Client: A glutamate on one loop of my target sits amid a cluster of binder side chains. The target is a bacterial peptidase S24/S26A/S26B/S26C domain-containing protein: MRVNYSYFIKNIINNKDITVFSDENTTSMNPFIVGKVKLIVSNCRMSDLKIGDICVIIFDTGELVCHRIIFCSENQIVTKGDNGLHYDWATYKKDLVGKVKKIFYDSYYLDMENSRNCLLNIIMVVLSKLKITKKQYINLYQKIKNNIIFFLQKIITKLYKKSLIN

My starting minibinder, 69 residues long, is: MKDGFYLITRQGDYVYYKSAKTKKFYRKRVGEGRSNAKPFDLKDASFEELAAILIYALFKDEDFFLEED

A model of the two together, with the target as the first chain:
């Protein structure tokens, strides 16, 4: 859903990475991102983005949101939280903060540009899209299905290549 | 669907389509009109292209992302 940040994003367009912290109260990227993590976000062009990438975008509420790309068109991307039931509004270049390059936990980080992790990102798109519903209320069958998908997402998350912090 | 094509995805500098009539795949360069889309054979596809086509086939998002095309 939403990711609060500790930095104001002025002057980042000069190709410097920025640091953003997740809001520990949101669960929209569970189980892939659980709790508070540090995100390294790189400014990028739309053409640098692909299905499965994780990016930071500005919602119409003005909040920064960290979600996964599930669709790309010529001028738009569509994102979705891995744990959500609905995808987000389409995002244009002006609302794109950047691509998440690294995700830091206490003792390790994930390099999102690593080829193994890129492959797992594709699998996560499939799992995330299996949760999509057009209904405002989900029935018992959908709840059970989503629990199974959540378990599969946990397994896939454990397969991401961890890099040591040093 | 627009003009007989279903939009699959954009990957890098290309936009990918499926013909509603022939069921064959096509691609065009970003910035070109859909009439410039050329046939695209799956045997020539990269892993990323195949992944995008598979995701499209599994979910059949034919009307879900039509606002651009």
């Amino acid at each position: 859903m939403r990711v609060n940040y500790s930095y104001f994003i002025k002057n980042i367009i000069n190709n410097k990475d920025i640091t953003v912290f997740s809001d520990e109260n949101t669960t929209s990227m569970n189980p892939f991102i659980v709790g508070k993590v540090k995100l390294i976000v790189s400014n990028c062009r739309m053409s640098d983005l692909k299905i499965g990438d994780i990016c930071v975008i500005i919602f119409d509420t003005g909040e920064l949101v960290c979600h996964r790309i599930i669709f790309c068109s010529e001028n738009q991307i569509v994102t979705k939280g891995d744990n959500g039931l609905h995808y987000d509004w389409a995002t244009y270049k002006k609302d794109l903060v950047g691509k998440v390059k690294k995700i830091f936990y206490d003792s390790y980080y994930l390099d999102m540009e690593n080829s193994r992790n890129c492959l797992l990102n594709i699998i996560m798109v499939v799992l995330s899209k299996l949760k999509i519903t057009k209904k405002q209320y989900i029935n018992l069958y959908q709840k059970i299905k989503n629990n199974i998908i959540f378990f599969l997402q946990k397994i896939i998350t454990k397969l991401y290549k961890k890099s040591l912090i040093n | 669907m627009k003009d007989g094509f279903y939009l699959i995805t954009r990957q890098g500098d290309y936009v990918y389509y499926k013909s509603a009539k022939t069921k064959k795949f096509y691609r065009k360069r970003v910035g070109e009109g859909r009439s410039n889309a050329k046939p695209f054979d799956l045997k020539d596809a990269s892993f990323e292209e195949l992944a995008a086509i598979l995701i499209y086939a599994l979910f059949k998002d034919e009307d879900f992302f039509l606002e651009e095309d």

Consultant: That glutamate is target E74. Every structure and outcome here is computed, and none rests on a binding measurement. Each mutant changes the binder and is compared with the parent sequence, the best design so far.

Client: What about R10N with F64Y? R10 hydrogen-bonds to the backbone of target M46, L49, C72 and S73, while F64 rests against target Y87.

Consultant: Predicted affinity is much lower, and no reliable complex emerges. Asparagine is probably too short to span arginine's partners, though the two changes cannot be separated.

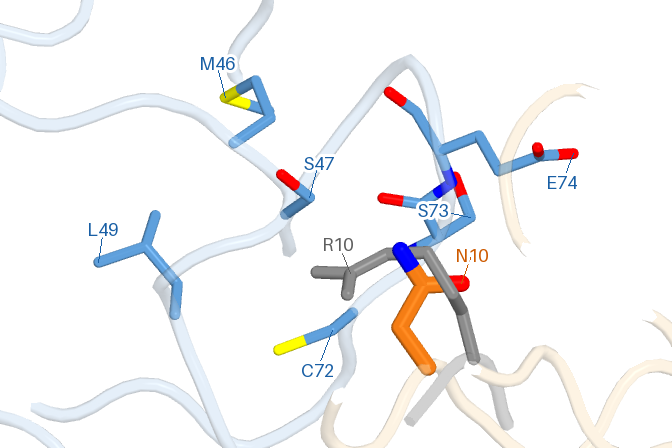
R10N near target M46, L49 and C72 to E74, with the old side chain gray, the new one orange and target residues blue. Only one of the repeated predictions is pictured each time, with dashes for its possible hydrogen bonds; a bond that most other predictions lack is treated as absent in the text.

Client: And F47M, on the binder's helix, where the ring lies against target L119?

Consultant: Predicted affinity is about the same, so the parent sequence stays. Methionine makes no lasting contact, suggesting the ring adds little there.

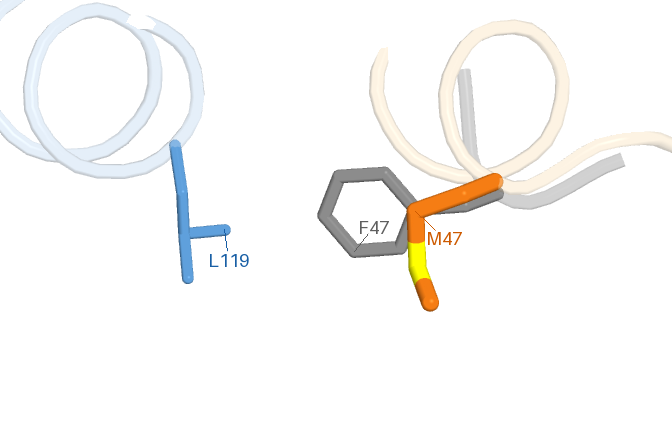
F47M beside target L119.

Client: G31D? That loop glycine's backbone hydrogen-bonds to target E74.

Consultant: This mutant has lower predicted affinity. The hydrogen bond disappears; aspartate may repel E74 or restrict a backbone shape that glycine allows.

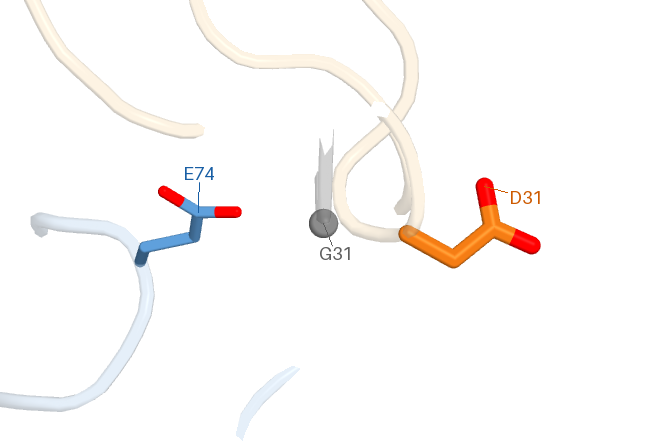
G31D beside target E74.

Client: Take Q11A with V30F. Q11 grazes target K50, and V30 touches target E74.

Consultant: Predicted affinity comes out lower. A11 has no stable partner, and F30 reaches target S47 as well as E74, while binder R10 stops packing against E74. The ring may crowd that spot, but neither change is isolated.

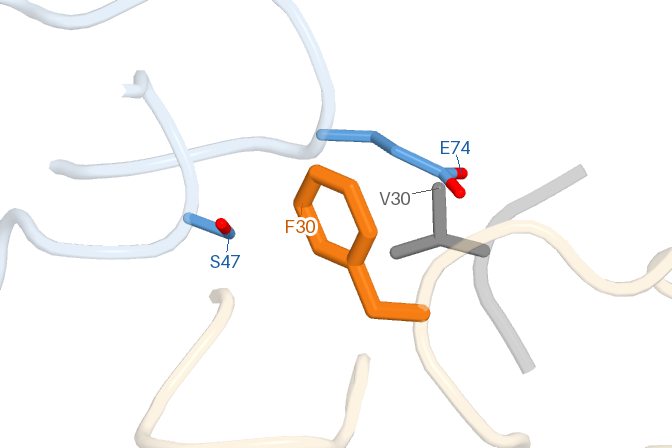
V30F with target S47 and E74.

Client: What does R10I do alone, replacing the arginine that bonds to the target's backbone?

Consultant: It leaves predicted affinity much lower, with no dependable binding mode. Isoleucine has no side-chain hydrogen-bond donors, so R10 likely anchors the binder by reaching exposed backbone carbonyls.

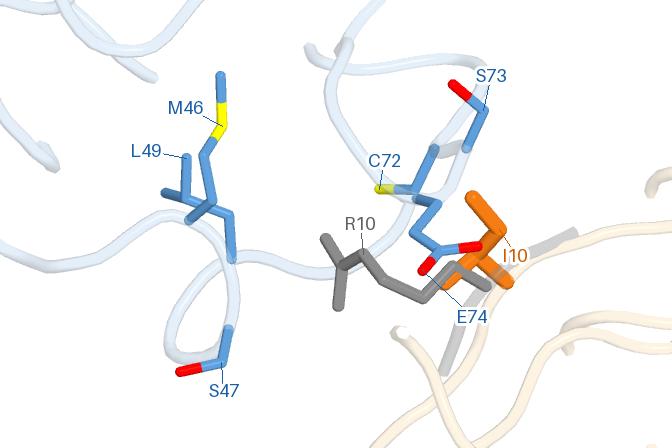
R10I laid onto the earlier pose, near target M46, L49 and C72 to E74.

Client: How about G31N, I55E and F64L? The old residues meet target E74, V125 and K129, and Y87, respectively.

Consultant: Together they give much lower predicted affinity and no trustworthy pose. A charge against hydrophobic V125 could be costly, although any of the three may contribute.

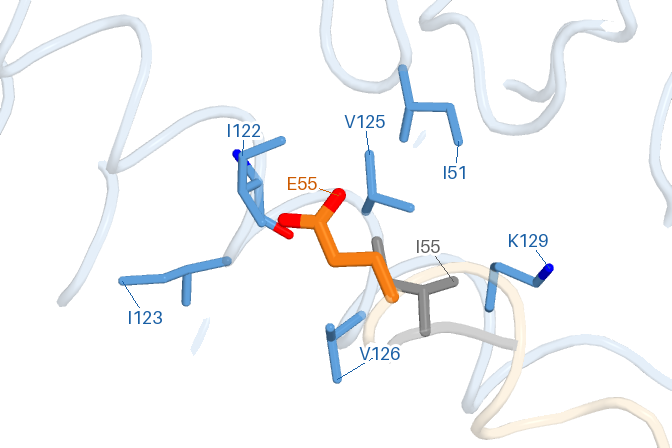
I55E laid onto the earlier pose, near target I122, V125, V126 and K129.

Client: T9L, K18L and K38E? T9, on the first strand, touches target I51 and hydrogen-bonds to target C72's backbone. Neither lysine has a steady partner.

Consultant: Predicted affinity is lower. L9 only brushes target F71 and C72, binder L7 loses F71, and positions 18 and 38 still make no regular contact. Leucine may be too bulky here, though the other changes cloud that reading.

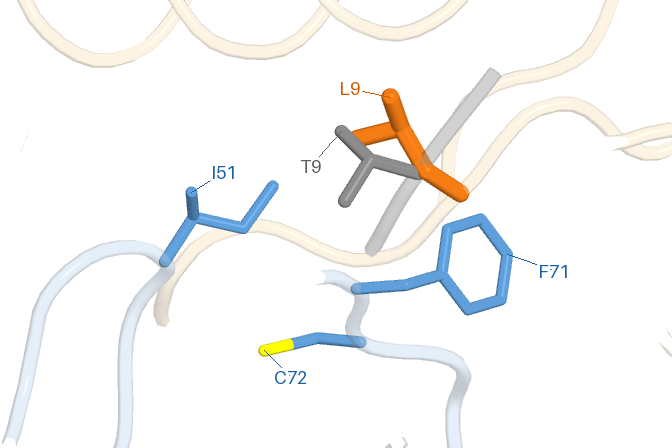
T9L with target I51, F71 and C72.

Client: And F47P, at the ring that meets target L119?

Consultant: Here predicted affinity is lower, and proline holds no contact. Since methionine loses L119 without penalty, proline's constraint on the helix backbone is the likelier cause.

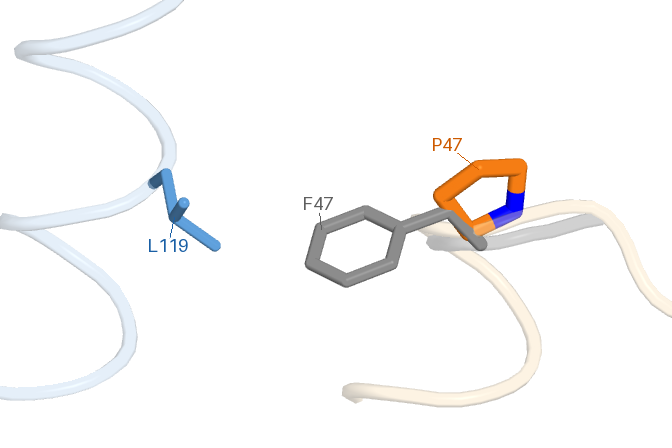
F47P beside target L119.

Client: Consider V30A with E67D. V30 touches target E74; E67, in the binder's tail, has no consistent contact.

Consultant: Predicted affinity is higher, and this becomes the parent sequence. A30 still touches E74. D67 hydrogen-bonds to target Y92 and, through its backbone, to target Q76. The shorter acid plausibly secures the tail, though V30A may share the credit.

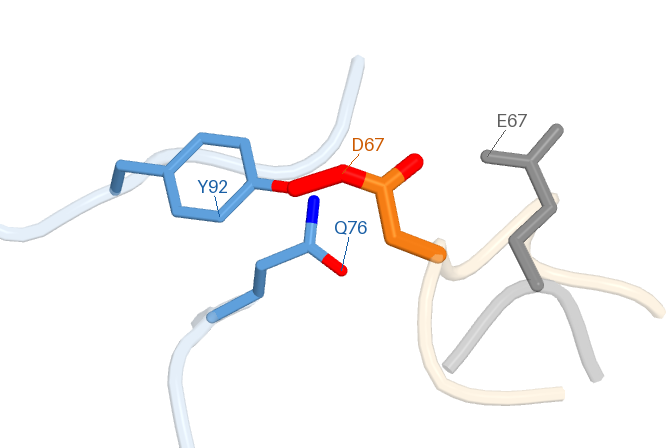
E67D with target Q76 and Y92.

Client: What about T9S, at the threonine meeting target I51 and C72?

Consultant: The mutant shows higher predicted affinity and is carried forward. Serine only skims I51, C72 and target F71, but binder R10 regains a hydrogen bond to target L49, and binder L58 meets target V126. A smaller residue may let its neighbours settle better.

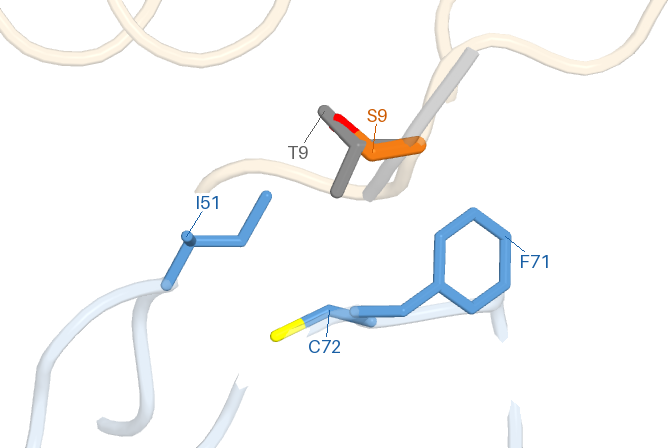
T9S with target I51, F71 and C72.

Client: K28R, A30V, E48N and E62D together? K28 and E62 form salt bridges with target E74 and K129, respectively; A30 touches E74, and E48 touches target K50.

Consultant: Predicted affinity is higher, so all four enter the parent sequence, restoring valine at 30. Each new residue keeps its predecessor's partner, and the contacts do not explain the gain.

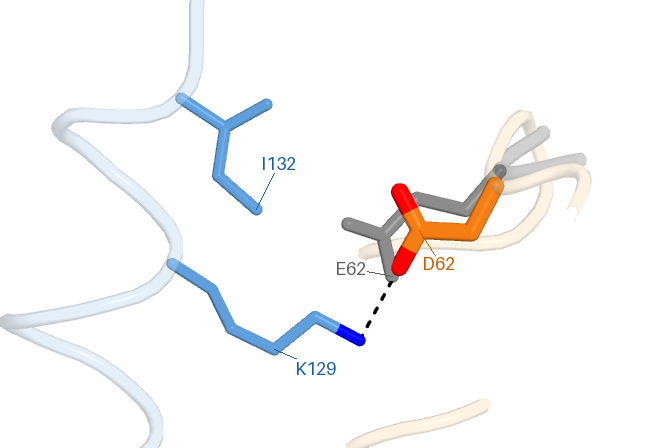
E62D with target K129 and I132.

Client: N36K with E68D? N36 has no regular partner, while E68 hydrogen-bonds to target S73 and the backbone of E74 and N75.

Consultant: Predicted affinity is essentially unchanged, and neither change is kept. Neither new residue holds a contact, so E68's bonds seem dispensable.

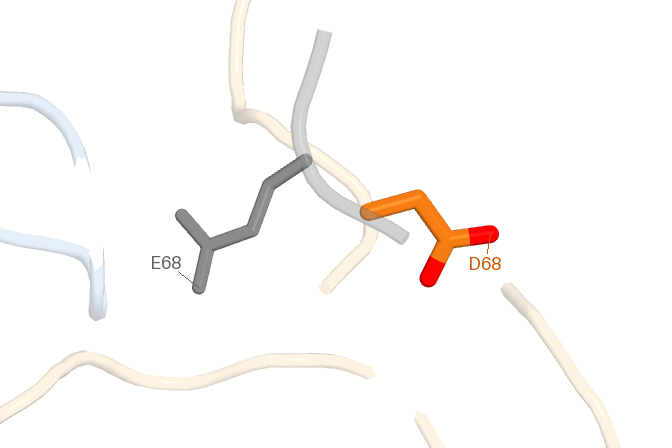
E68D, with the old binder laid onto the new pose and no target residue close enough to draw.

Client: And D63E, where the backbone hydrogen-bonds to target Y87?

Consultant: There is no real shift in predicted affinity, and D63 stays. The bond is lost, which suggests it contributes little.

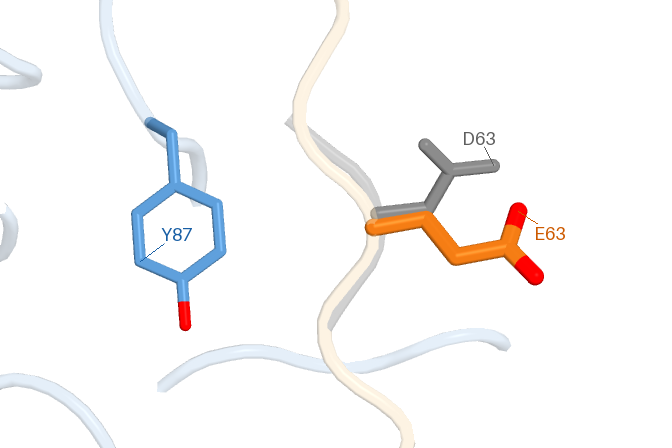
D63E beside target Y87.

Client: I55Q? That helix isoleucine sits against target V125.

Consultant: Predicted affinity is much lower. Glutamine makes only glancing contact with target I51, I70, V125 and K129. A polar amide probably fits poorly in this largely hydrophobic patch.

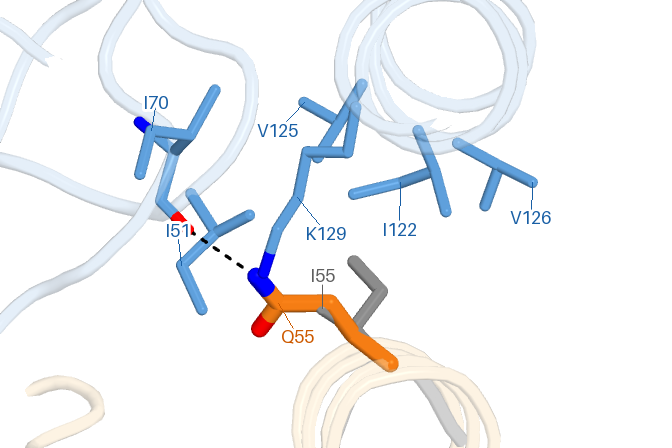
I55Q among target I51, I70, V125 and K129.

Client: Take Q11W, A51P, I55S and D63H. Q11 skims target K50 and I51; the other three meet target I122, V125 and Y87, respectively.

Consultant: The combination has much lower predicted affinity and no credible pose. Proline could break the helix, and serine removes hydrophobic bulk at 55, but no single cause is established.

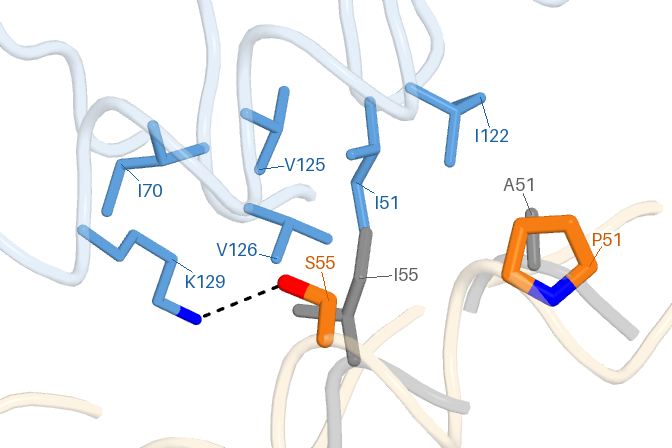
I55S and A51P near target I122, V125, V126 and K129.

Client: Q11V, F65I and E68D? Q11 grazes target K50 and I51, F65 grazes target Y87, and E68 bonds to target S73, E74 and N75.

Consultant: Higher predicted affinity makes this the parent sequence. V11 has no steady contact, I65 packs against target W89, and D68 bonds to S73. Binder S9 also settles against target F71. The hydrophobic contact with W89 may help, but it is not isolated.

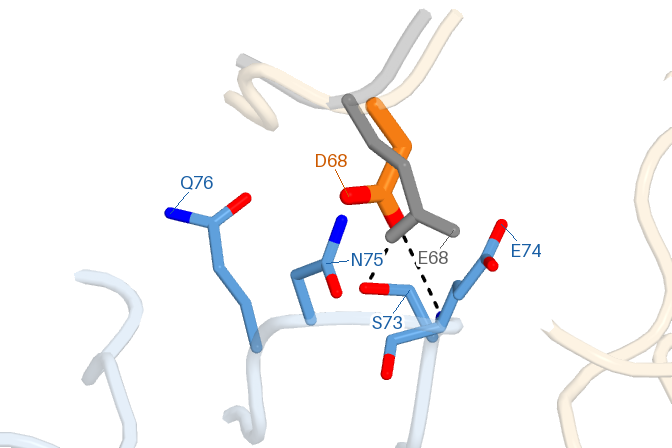
E68D with target S73, E74, N75 and Q76.

Client: What about L58S, at the helix leucine touching target V126?

Consultant: Predicted affinity is lower, so leucine stays. Serine loses V126, probably because it is too small and polar to cover that side chain.

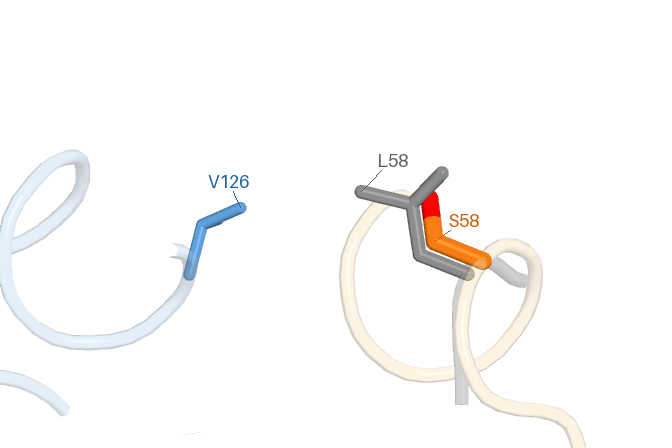
L58S beside target V126.

Client: Which design is best overall?

Consultant: The parent sequence carrying T9S, Q11V, K28R, E48N, E62D, F65I, E67D and E68D. Its predicted affinity is much higher than the start's, and its interface is modelled with confidence: MKDGFYLISRVGDYVYYKSAKTKKFYRRRVGEGRSNAKPFDLKDASFNELAAILIYALFKDDDFILDDD

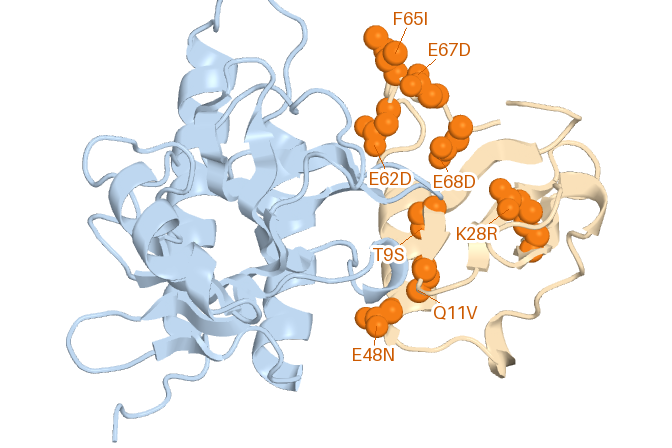
The final complex, with the target pale blue, the binder pale orange and side chains that differ from the start as orange spheres.

Client: So what does this target want from a binder?

Consultant: The predictions favor arginine at binder position 10, bonding to the target backbone around M46, L49 and S73, with a small serine beside it at 9. Around target E74, they favor a positive charge at 28, a small hydrophobic residue at 30 and glycine at 31.

Along the target helix from I122 to L130, they favor hydrophobic partners, especially binder I55 and L58, flanked by A51 and F59. In the best design's tail, D62 pairs with target K129, F64 nestles among target I70, F71, V78 and Y87, I65 meets target W89, and D67 bonds to target Y92, though their separate contributions are unknown.

The predictions argue against replacing R10, putting polar residues at 55 or 58, an acid at 31 or proline in the helix, and, less certainly, against bulk at 9 or 30.